# Residue replacements in a three-helix minibinder against a Bacteroidota ABC-three component system protein

The target is an ABC-three component systems C-terminal domain-containing protein from Bacteroidota; the sequence used may be one domain of it.

Target sequence: MKEPKEIKLEQSGDNSSQYQSVGNMTVINERKATNYNQYLKLVSEFEKELEFGEIEFREFIDKIQHYTNNIDDKFIGLKKKLENGGFQNDYDWAKEMKHYYYMKITENALSKATQKIHGFILAKICVLFNFHIRGAISDGVPKEITRELIIAQVIQPIQEILGQDNVLDLYDDDITSMIYFLTGNCHIKWN

Starting binder sequence, 64 residues: MRRRRSDDDEQERRDLLAILRLLREFGKTGDESLLRRAIRIARRSGNEDVARMLQFLYEIETSN

The two are predicted to dock like this:
């Protein structure tokens, strides 16, 4: 398994502490703030943003659970889904990629903006895979052609969406990881 | 009744920062004991929505 090279993109990382102060107006409008009180206000706004992230992350998680619970087949997991499509030999790799993405999304579980982007991209992947890949597999398209279709019809279109503003640094192996995460836990079927 | 407001706020802030730190380390190492500790802190501090979210993520991975 090849370790992906770190690709450095323009991103505003953790060097900004200003994003927390937009709440408003309580302390500023009261005109009594001191430097110490301004610090406490920033801490309070940070905690409020975490609370908002929790609400929106719950909606994302509920969406994933909804897809899982509404799968026509019973929940059968990554291994069986790959077997159903004839891709069982990819399971060990797919399992590691699925686990990689799980770590990535869990690390950012409290980040509202990150979760919205993940949810958007995960939904796009589901649509593209179901629209372009499932039919090919069920029609008996050879595996090597199907892999080329996954690259051309799922991975590359997602990279085009991410484009210049790829703030989460999601590259081909990350997008592949997301496909296997959705296979194991959500709507993607390989048959 | 609850504790004084300012003490509760300070403890809640410390707990949330501890959870964030554990999640960042989990993302680097994959050590699931860090995630379990984060869940315990969330439950102890009354952050039930956080605890449920993290527990769901843990259960997703362990189910498949």
């Amino acid at each position: 398994m090849k370790e992906p090279k770190e690709i450095k993109l323009e991103q505003s990382g953790d060097n900004s502490s200003q994003y927390q102060s937009v709440g408003n107006m309580t302390v500023i409008n009261e005109r009594k703030a001191t430097n110490y009180n301004q610090y406490l206000k920033l801490v309070s706004e940070f905690e409020k943003e975490l609370e908002f992230g929790e609400i929106e992350f719950r909606e994302f998680i509920d969406k994933i659970q909804h897809y899982t619970n509404n799968i026509d087949d019973k929940f059968i997991g990554l291994k069986k889904k790959l077997e159903n499509g004839g891709f069982q030999n990819d399971y060990d790799w797919a399992k590691e990629m699925k686990h990689y993405y799980y770590m990535k999304i869990t690390e950012n579980a409290l980040s509202k903006a990150t979760q919205k982007i993940h949810g958007f991209i995960l939904a796009k992947i589901c649509v593209l895979f179901n629209f372009h890949i499932r039919g090919a597999i069920s029609d008996g398209v050879p595996k090597e052609i199907t892999r080329e279709l996954i690259i051309a019809q799922v991975i590359q279109p997602i990279q085009e969406i991410l484009g210049q503003d790829n703030v989460l640094d999601l590259y081909d192996d990350d997008i592949t990881s997301m496909i296997y995460f959705l296979t194991g836990n959500c709507h993607i079927k390989w048959n | 009744m609850r504790r004084r407001r300012s003490d509760d706020d300070e403890q809640e802030r410390r707990d949330l920062l501890a959870i964030l730190r554990l999640l960042r380390e989990f993302g680097k190492t994959g050590d699931e004991s860090l995630l379990r500790r984060a869940i315990r802190i969330a439950r102890r501090s009354g952050n039930e929505d956080v605890a449920r979210m993290l527990q769901f993520l843990y259960e997703i991975e362990t189910s498949n």

Everything reported here, structures and rankings alike, is computed; nothing has been measured, and whether any design really binds is unknown.

## The site and the starting interface

The modelled site on the target is largely greasy, with Phe57, Tyr102, Met103, Thr106, Ala109, Leu110 and Phe181 in contact with the binder. Charged and polar residues lie among them: Arg58, Lys98, His99, Glu107 and Asn185.

The binder is a bundle of three helices. From helix 1, Ile19, Leu20 and Leu23 contact target Leu110, and Phe26 sits against Tyr102, Met103 and Thr106. Helix 2 contributes Leu35, against Thr106. Helix 3 supplies Val50, Met53, Leu57 and Ile60, along with two acids: Asp49, in a salt bridge with Arg58, and Glu61, in one with Lys98. Each design below is compared with the baseline, the best design so far.

## Ile60Ser

This design makes a single replacement near the end of helix 3. It ranks worse than the starting design, which remains the baseline. Ile60 lies against target Phe181 and Asn185, whereas the model does not place Ser60 with confidence. A likely reason is that the small, polar serine offers Phe181 much less greasy surface.

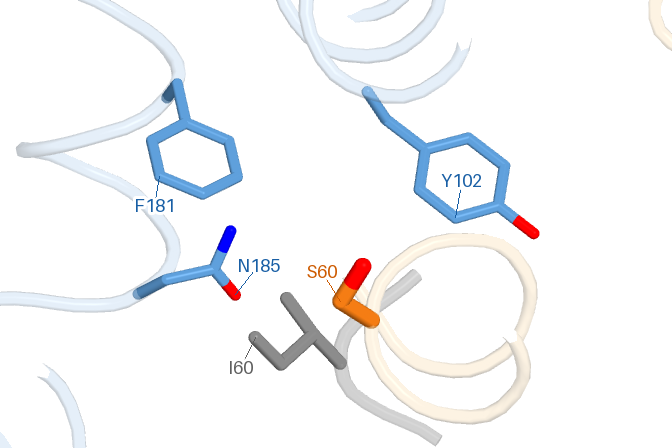
Ile60Ser, with the old side chain in gray, the new one in orange and target residues Tyr102, Phe181 and Asn185 in blue. Each close-up shows one of several predicted models, with close polar atoms joined by dashes; the text counts only contacts that most of the models share.

## Arg24Thr/Leu34Tyr/Glu61Gly

Three replacements arrive together, one in each helix. The design is expected to be a far stronger binder, and all three carry forward into the new baseline. Neither residue 24, which only grazes target Glu107, nor residue 34, which has no steady contact, changes its role. Glu61 gives up its salt bridge with Lys98 and its contacts with His99 and Tyr102, and Gly61 has only slight contact with the target. Elsewhere, Leu35 gains Tyr102, Ser63 forms hydrogen bonds with Lys98 and Asn185, and Asp49 loses its salt bridge with Arg58. The new bonds of Ser63 may offset the lost charge pair, but the gain cannot be assigned to any one replacement.

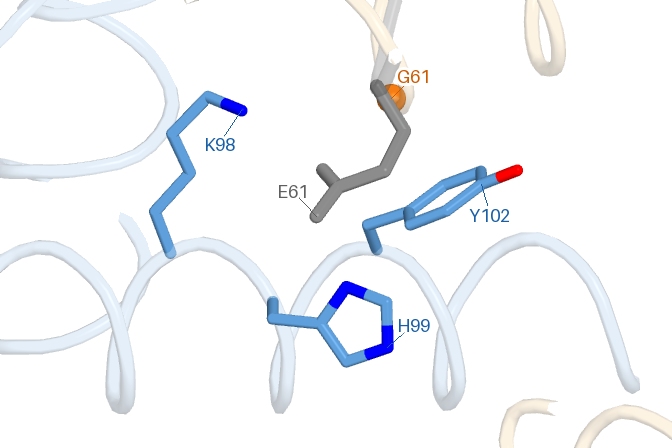
Glu61Gly, with target residues Lys98, His99 and Tyr102.

## Phe26Asn

Residue 26 lies toward the end of helix 1. Its replacement brings a large predicted loss, so the baseline stands. Phe26 fills a contact with target Tyr102, Met103 and Thr106; Asn26 has no reliable modelled position. Asparagine is smaller, polar and not aromatic, which probably suits this mostly greasy surface poorly.

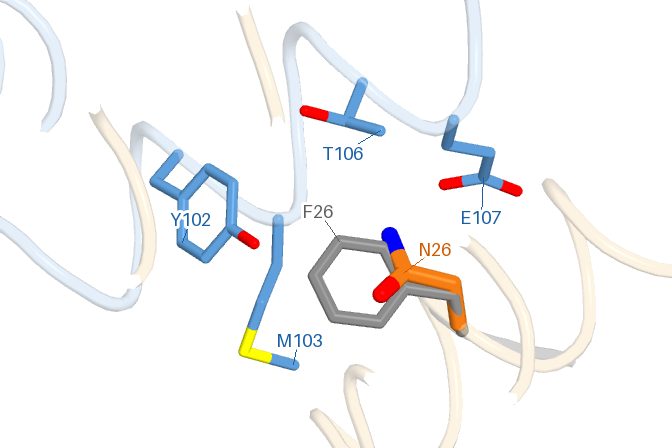
Phe26Asn, with target residues Tyr102, Met103, Thr106 and Glu107.

## Lys28Val

Residue 28 is also near the end of helix 1. The design ranks worse, and the replacement is not kept. Neither Lys28 nor Val28 makes a steady contact with the target, so the interface offers no explanation for the loss.

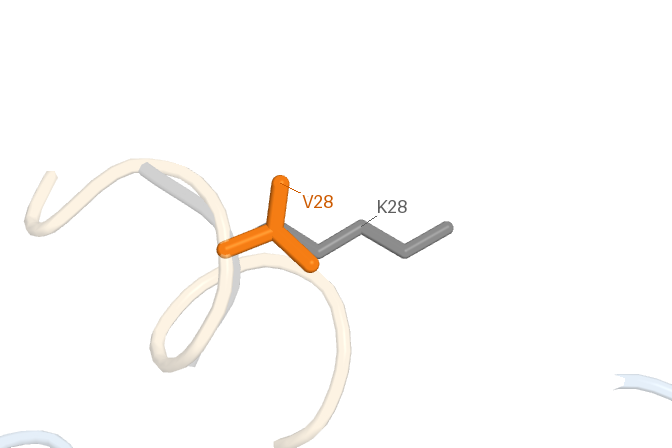
Lys28Val, with no target residue close enough to be drawn.

## Gln55Glu

This replacement in helix 3 adds a negative charge with almost no change in size. The design ranks level with the baseline, which is unchanged. Residue 55 has no steady target contact in either form. Ile60 loses its contact with target Asn185, apparently at little cost.

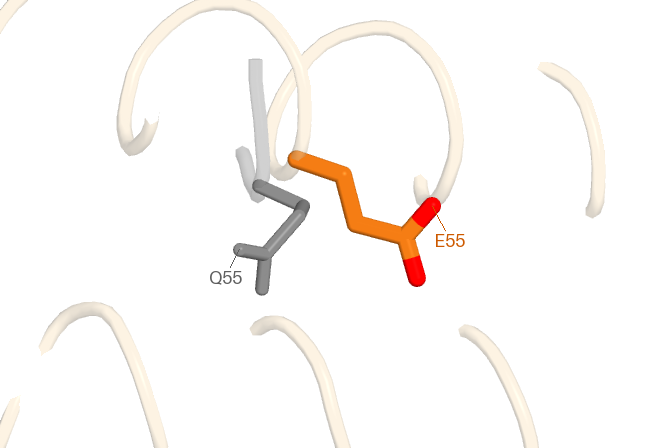
Gln55Glu, with no target residue close enough to be drawn.

## Gly27Asn

Here a side chain is added next to Phe26, in helix 1. The design is expected to be a far weaker binder, and Gly27 is retained. Gly27 merely grazes target Met103 and Glu107. Asn27 gains both a hydrogen bond and packing contact with Glu107, yet Leu23 loses its contacts with Glu107 and Leu110. The larger residue may be gaining its polar contact at the expense of a greasy one.

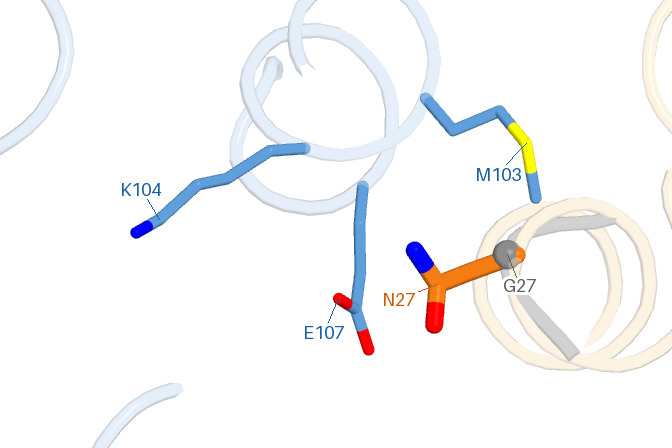
Gly27Asn, with target residues Met103, Lys104 and Glu107.

## Thr24Ile/Glu32Met/Met53Leu

This design again touches all three helices. It ranks far worse, and none of the replacements is adopted. Ile24 keeps only the slight contact with target Glu107 that Thr24 has. Glu32 hydrogen-bonds to Tyr102, a bond that Met32 cannot make through its side chain. Met53 moves from Phe57 to a different set of neighbors as Leu53: Phe60, Ile61 and Ala109. Leu35 also loses Tyr102, and Ser63 its backbone hydrogen bond to Lys98. The lost polar contacts may contribute, but the three effects cannot be separated.

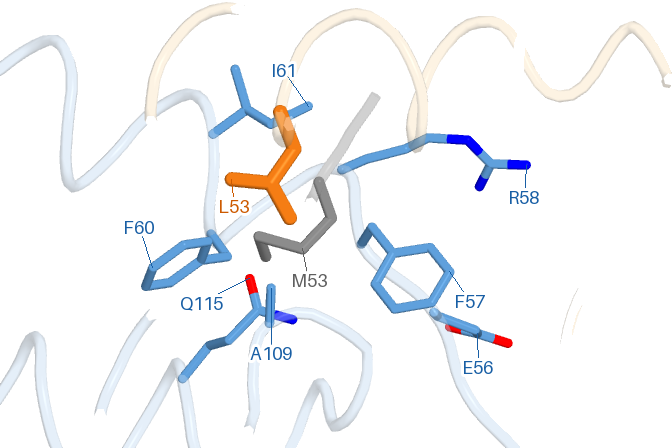
Met53Leu, with target residues Glu56, Phe57, Arg58, Phe60, Ile61, Ala109 and Gln115.

## Thr29Trp

A small residue at the end of helix 1 becomes the largest one available. The predicted ranking hardly moves, and the baseline stays as it is. Thr29 and Trp29 both make only marginal contact with target Met103, so the added aromatic bulk appears to find little to hold.

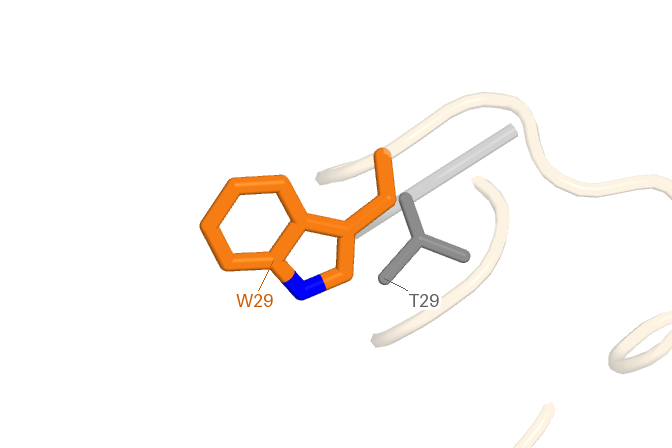
Thr29Trp, with no target residue close enough to be drawn.

## Leu57Tyr

This replacement falls in the part of helix 3 that faces the target. It gives a predicted gain, and Tyr57 joins the baseline. Leu57 contacts only Thr106. Tyr57 reaches Ile105, Thr106, Gln115 and Phe181, and hydrogen-bonds to Gln115. The binder also shifts on the target: Asn64 gains backbone hydrogen bonds with Lys79 and Tyr91, while Leu23 loses Leu110 and Met53 loses Phe57. Tyrosine's larger aromatic ring and its hydroxyl plausibly suit this mixed greasy and polar pocket.

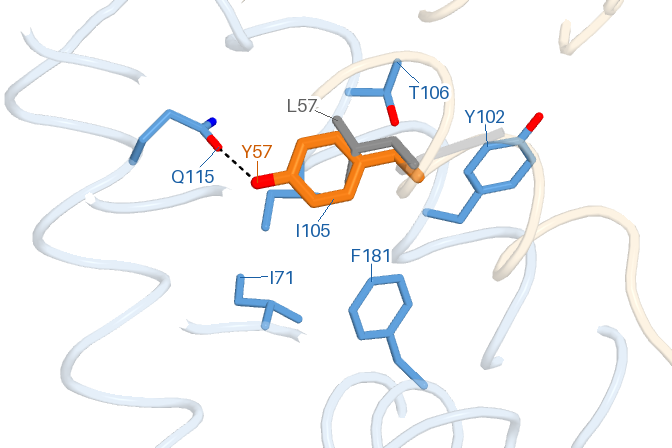
Leu57Tyr, with target residues Ile71, Tyr102, Ile105, Thr106, Gln115 and Phe181.

## Leu23Tyr

Residue 23 sits in helix 1, one turn before Phe26. The design carries a large predicted loss, and Leu23 stays. In the baseline Leu23 lies against target Glu107; Tyr23 cannot be placed with confidence. Its bulkier ring may not fit in the space leucine occupies.

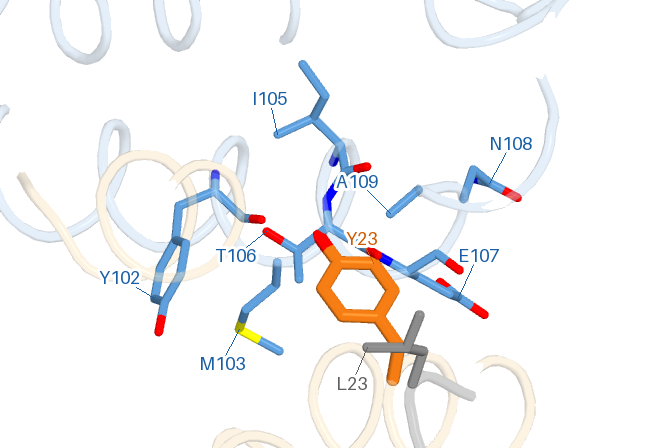
Leu23Tyr, with target residues Tyr102, Met103, Ile105, Thr106, Glu107, Asn108 and Ala109.

## Leu23Met

The same position now receives a flexible, greasy residue of similar size. This design too is expected to be a far weaker binder, and it is set aside. Met23 keeps the contact with target Glu107, although the binder as a whole shifts. The listed contacts do not account for so large a loss.

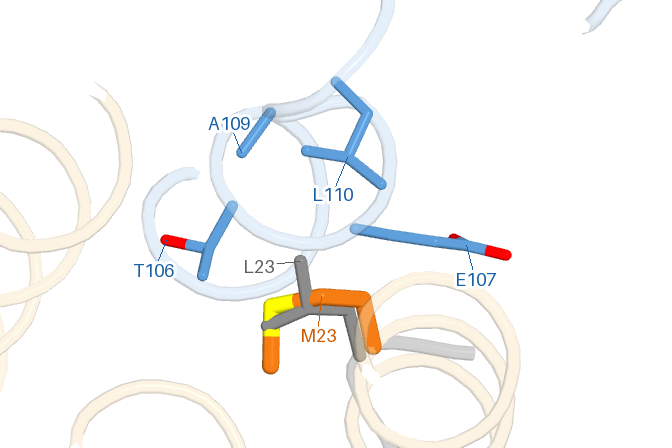
Leu23Met, with target residues Thr106, Glu107, Ala109 and Leu110.

## Leu16Met

The same kind of swap is made two turns earlier in helix 1. The design ranks about equal to the baseline, which does not change. Leu16 contacts target Phe57, while Met16 contacts Leu110 in a shifted pose. Asp49 regains its salt bridge with Arg58 and Met53 gains Ile61, but Asn64 loses its hydrogen bond to Tyr91. One greasy contact stands in for another, which may be why little changes.

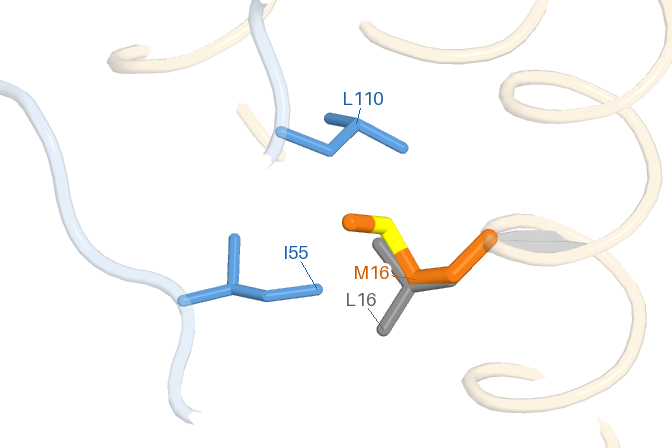
Leu16Met, with target residues Ile55 and Leu110.

## Phe26His/Ser63Pro/Asn64Gln

One replacement is in helix 1 and two are in the C-terminal tail. The design ranks far worse, and the baseline is kept. Phe26 holds target Tyr102, Met103 and Thr106; Ser63 hydrogen-bonds to Lys98 and Asn185; Asn64 bonds through its backbone with Lys79 and Tyr91. None of the three new residues has a confident position. Proline lacks the backbone hydrogen that most residues can donate, and histidine is more polar than phenylalanine, but the shares of the loss remain unknown.

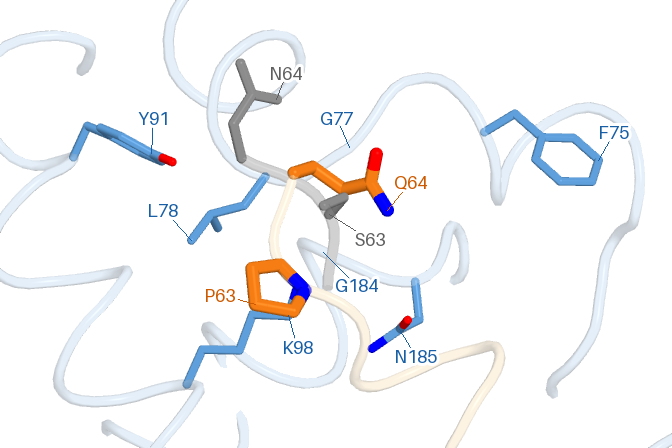
Ser63Pro and Asn64Gln, with target residues Phe75, Gly77, Leu78, Tyr91, Lys98, Gly184 and Asn185.

## Arg52Asn/Tyr57Leu/Asn64Leu

This design returns residue 57 to leucine and also alters residues 52 and 64. It ranks worse, and all three baseline residues remain. Residue 52 has no steady contact before or after. Leu57 keeps Thr106 but not Ile105, Gln115 or Phe181. Leu64 exchanges the backbone bonds with Lys79 and Tyr91 for one with Leu78. Losing the tyrosine's wider contact is a plausible part of the cause, though the design does not isolate it.

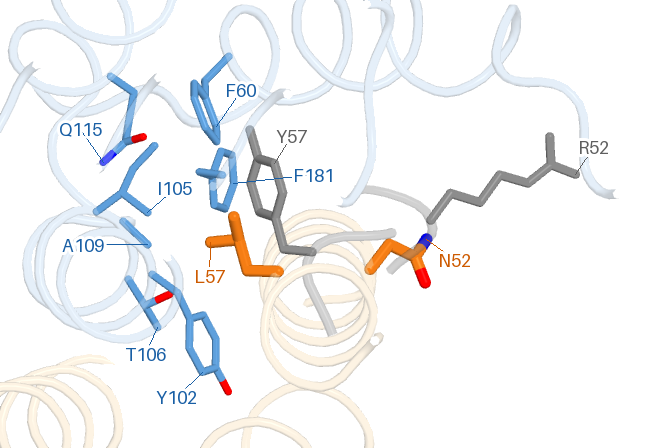
Tyr57Leu and Arg52Asn, with target residues Phe60, Tyr102, Ile105, Thr106, Ala109, Gln115 and Phe181.

## Gly30Val/Asp49Trp/Glu59Gln

The replacements fall in the first loop and at two points in helix 3. A large predicted loss follows, and none is carried forward. Val30 gains contact with target Met103, and Trp49 grazes Phe57 and Arg58, where Asp49 has no steady contact. Gln59 loses a faint touch on Asn185, and Leu23 loses Glu107. Added greasy bulk brings no benefit here, but which replacement does the harm is unclear.

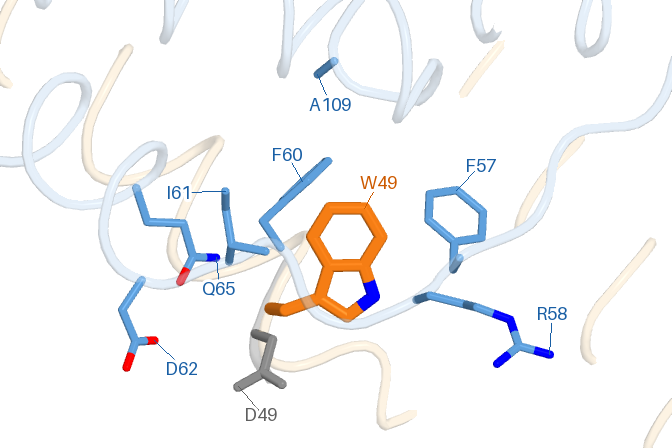
Asp49Trp, with target residues Phe57, Arg58, Phe60, Ile61, Asp62, Gln65 and Ala109.

## Leu23Ile/Met53Ile/Ser63Val

The last design combines two greasy swaps with one in the tail. It is expected to be a far weaker binder, so the baseline stands. Ile23 contacts target Glu107 and Leu110, Ile53 keeps Ala109, and Val63 retains only the backbone hydrogen bond to Lys98. The pose shifts, with Ile19 losing Leu110, Leu35 losing Tyr102 and Tyr57 losing Phe181. Valine cannot replace serine's side-chain hydrogen bonding, but this is only one possible contributor.

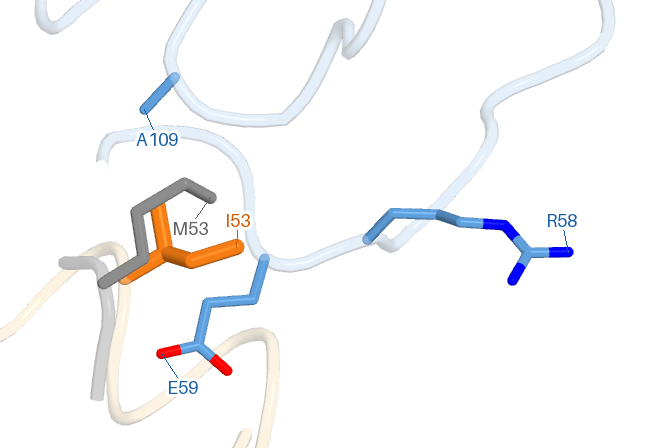
Met53Ile, with target residues Arg58, Glu59 and Ala109.

## The final design

The best-ranked design is the baseline set by Leu57Tyr. It differs from the start by Arg24Thr, Leu34Tyr, Leu57Tyr and Glu61Gly, and is predicted to be a far stronger binder than the starting design.

Final binder sequence: MRRRRSDDDEQERRDLLAILRLLTEFGKTGDESYLRRAIRIARRSGNEDVARMLQFYYEIGTSN

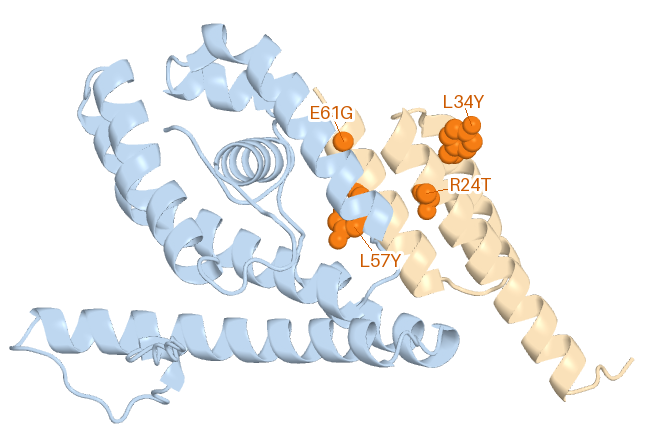
The whole final complex, with the target in pale blue, the binder in pale orange and the side chains that differ from the start as orange spheres.

## What this target wants from a binder

The predictions favor a greasy helix 1 face with exacting requirements. Position 26 calls for a large aromatic side chain against Tyr102, Met103 and Thr106: asparagine alone ranks far worse, as does a combination containing histidine. Position 23 favors leucine; tyrosine and methionine each fail alone, and isoleucine appears only in a losing combination. Glycine is preferred over asparagine at position 27. Position 16 is more forgiving, accepting leucine or methionine.

On helix 3, position 57 favors tyrosine, which combines aromatic surface with a hydrogen bond to Gln115. Position 60 favors a greasy residue near Phe181, although serine is the only alternative tried, and in the starting design. Methionine at position 53 is the safer choice, since leucine and isoleucine occur only in losing combinations.

Polar contacts help selectively. Glu32 and the tail residues Ser63 and Asn64 hydrogen-bond to the target and are worth keeping, but their replacements were never tested alone. The salt bridges of Asp49 and Glu61 seem dispensable: the best design has neither, and regaining the one at Asp49 alongside Leu16Met brings no clear gain.

What to avoid is polarity at position 26, extra bulk at position 27, and the assumption that more contact means a better design. Residues away from the interface also need care: Lys28Val ranks worse without any contact to explain it, while Gln55Glu and Thr29Trp change little.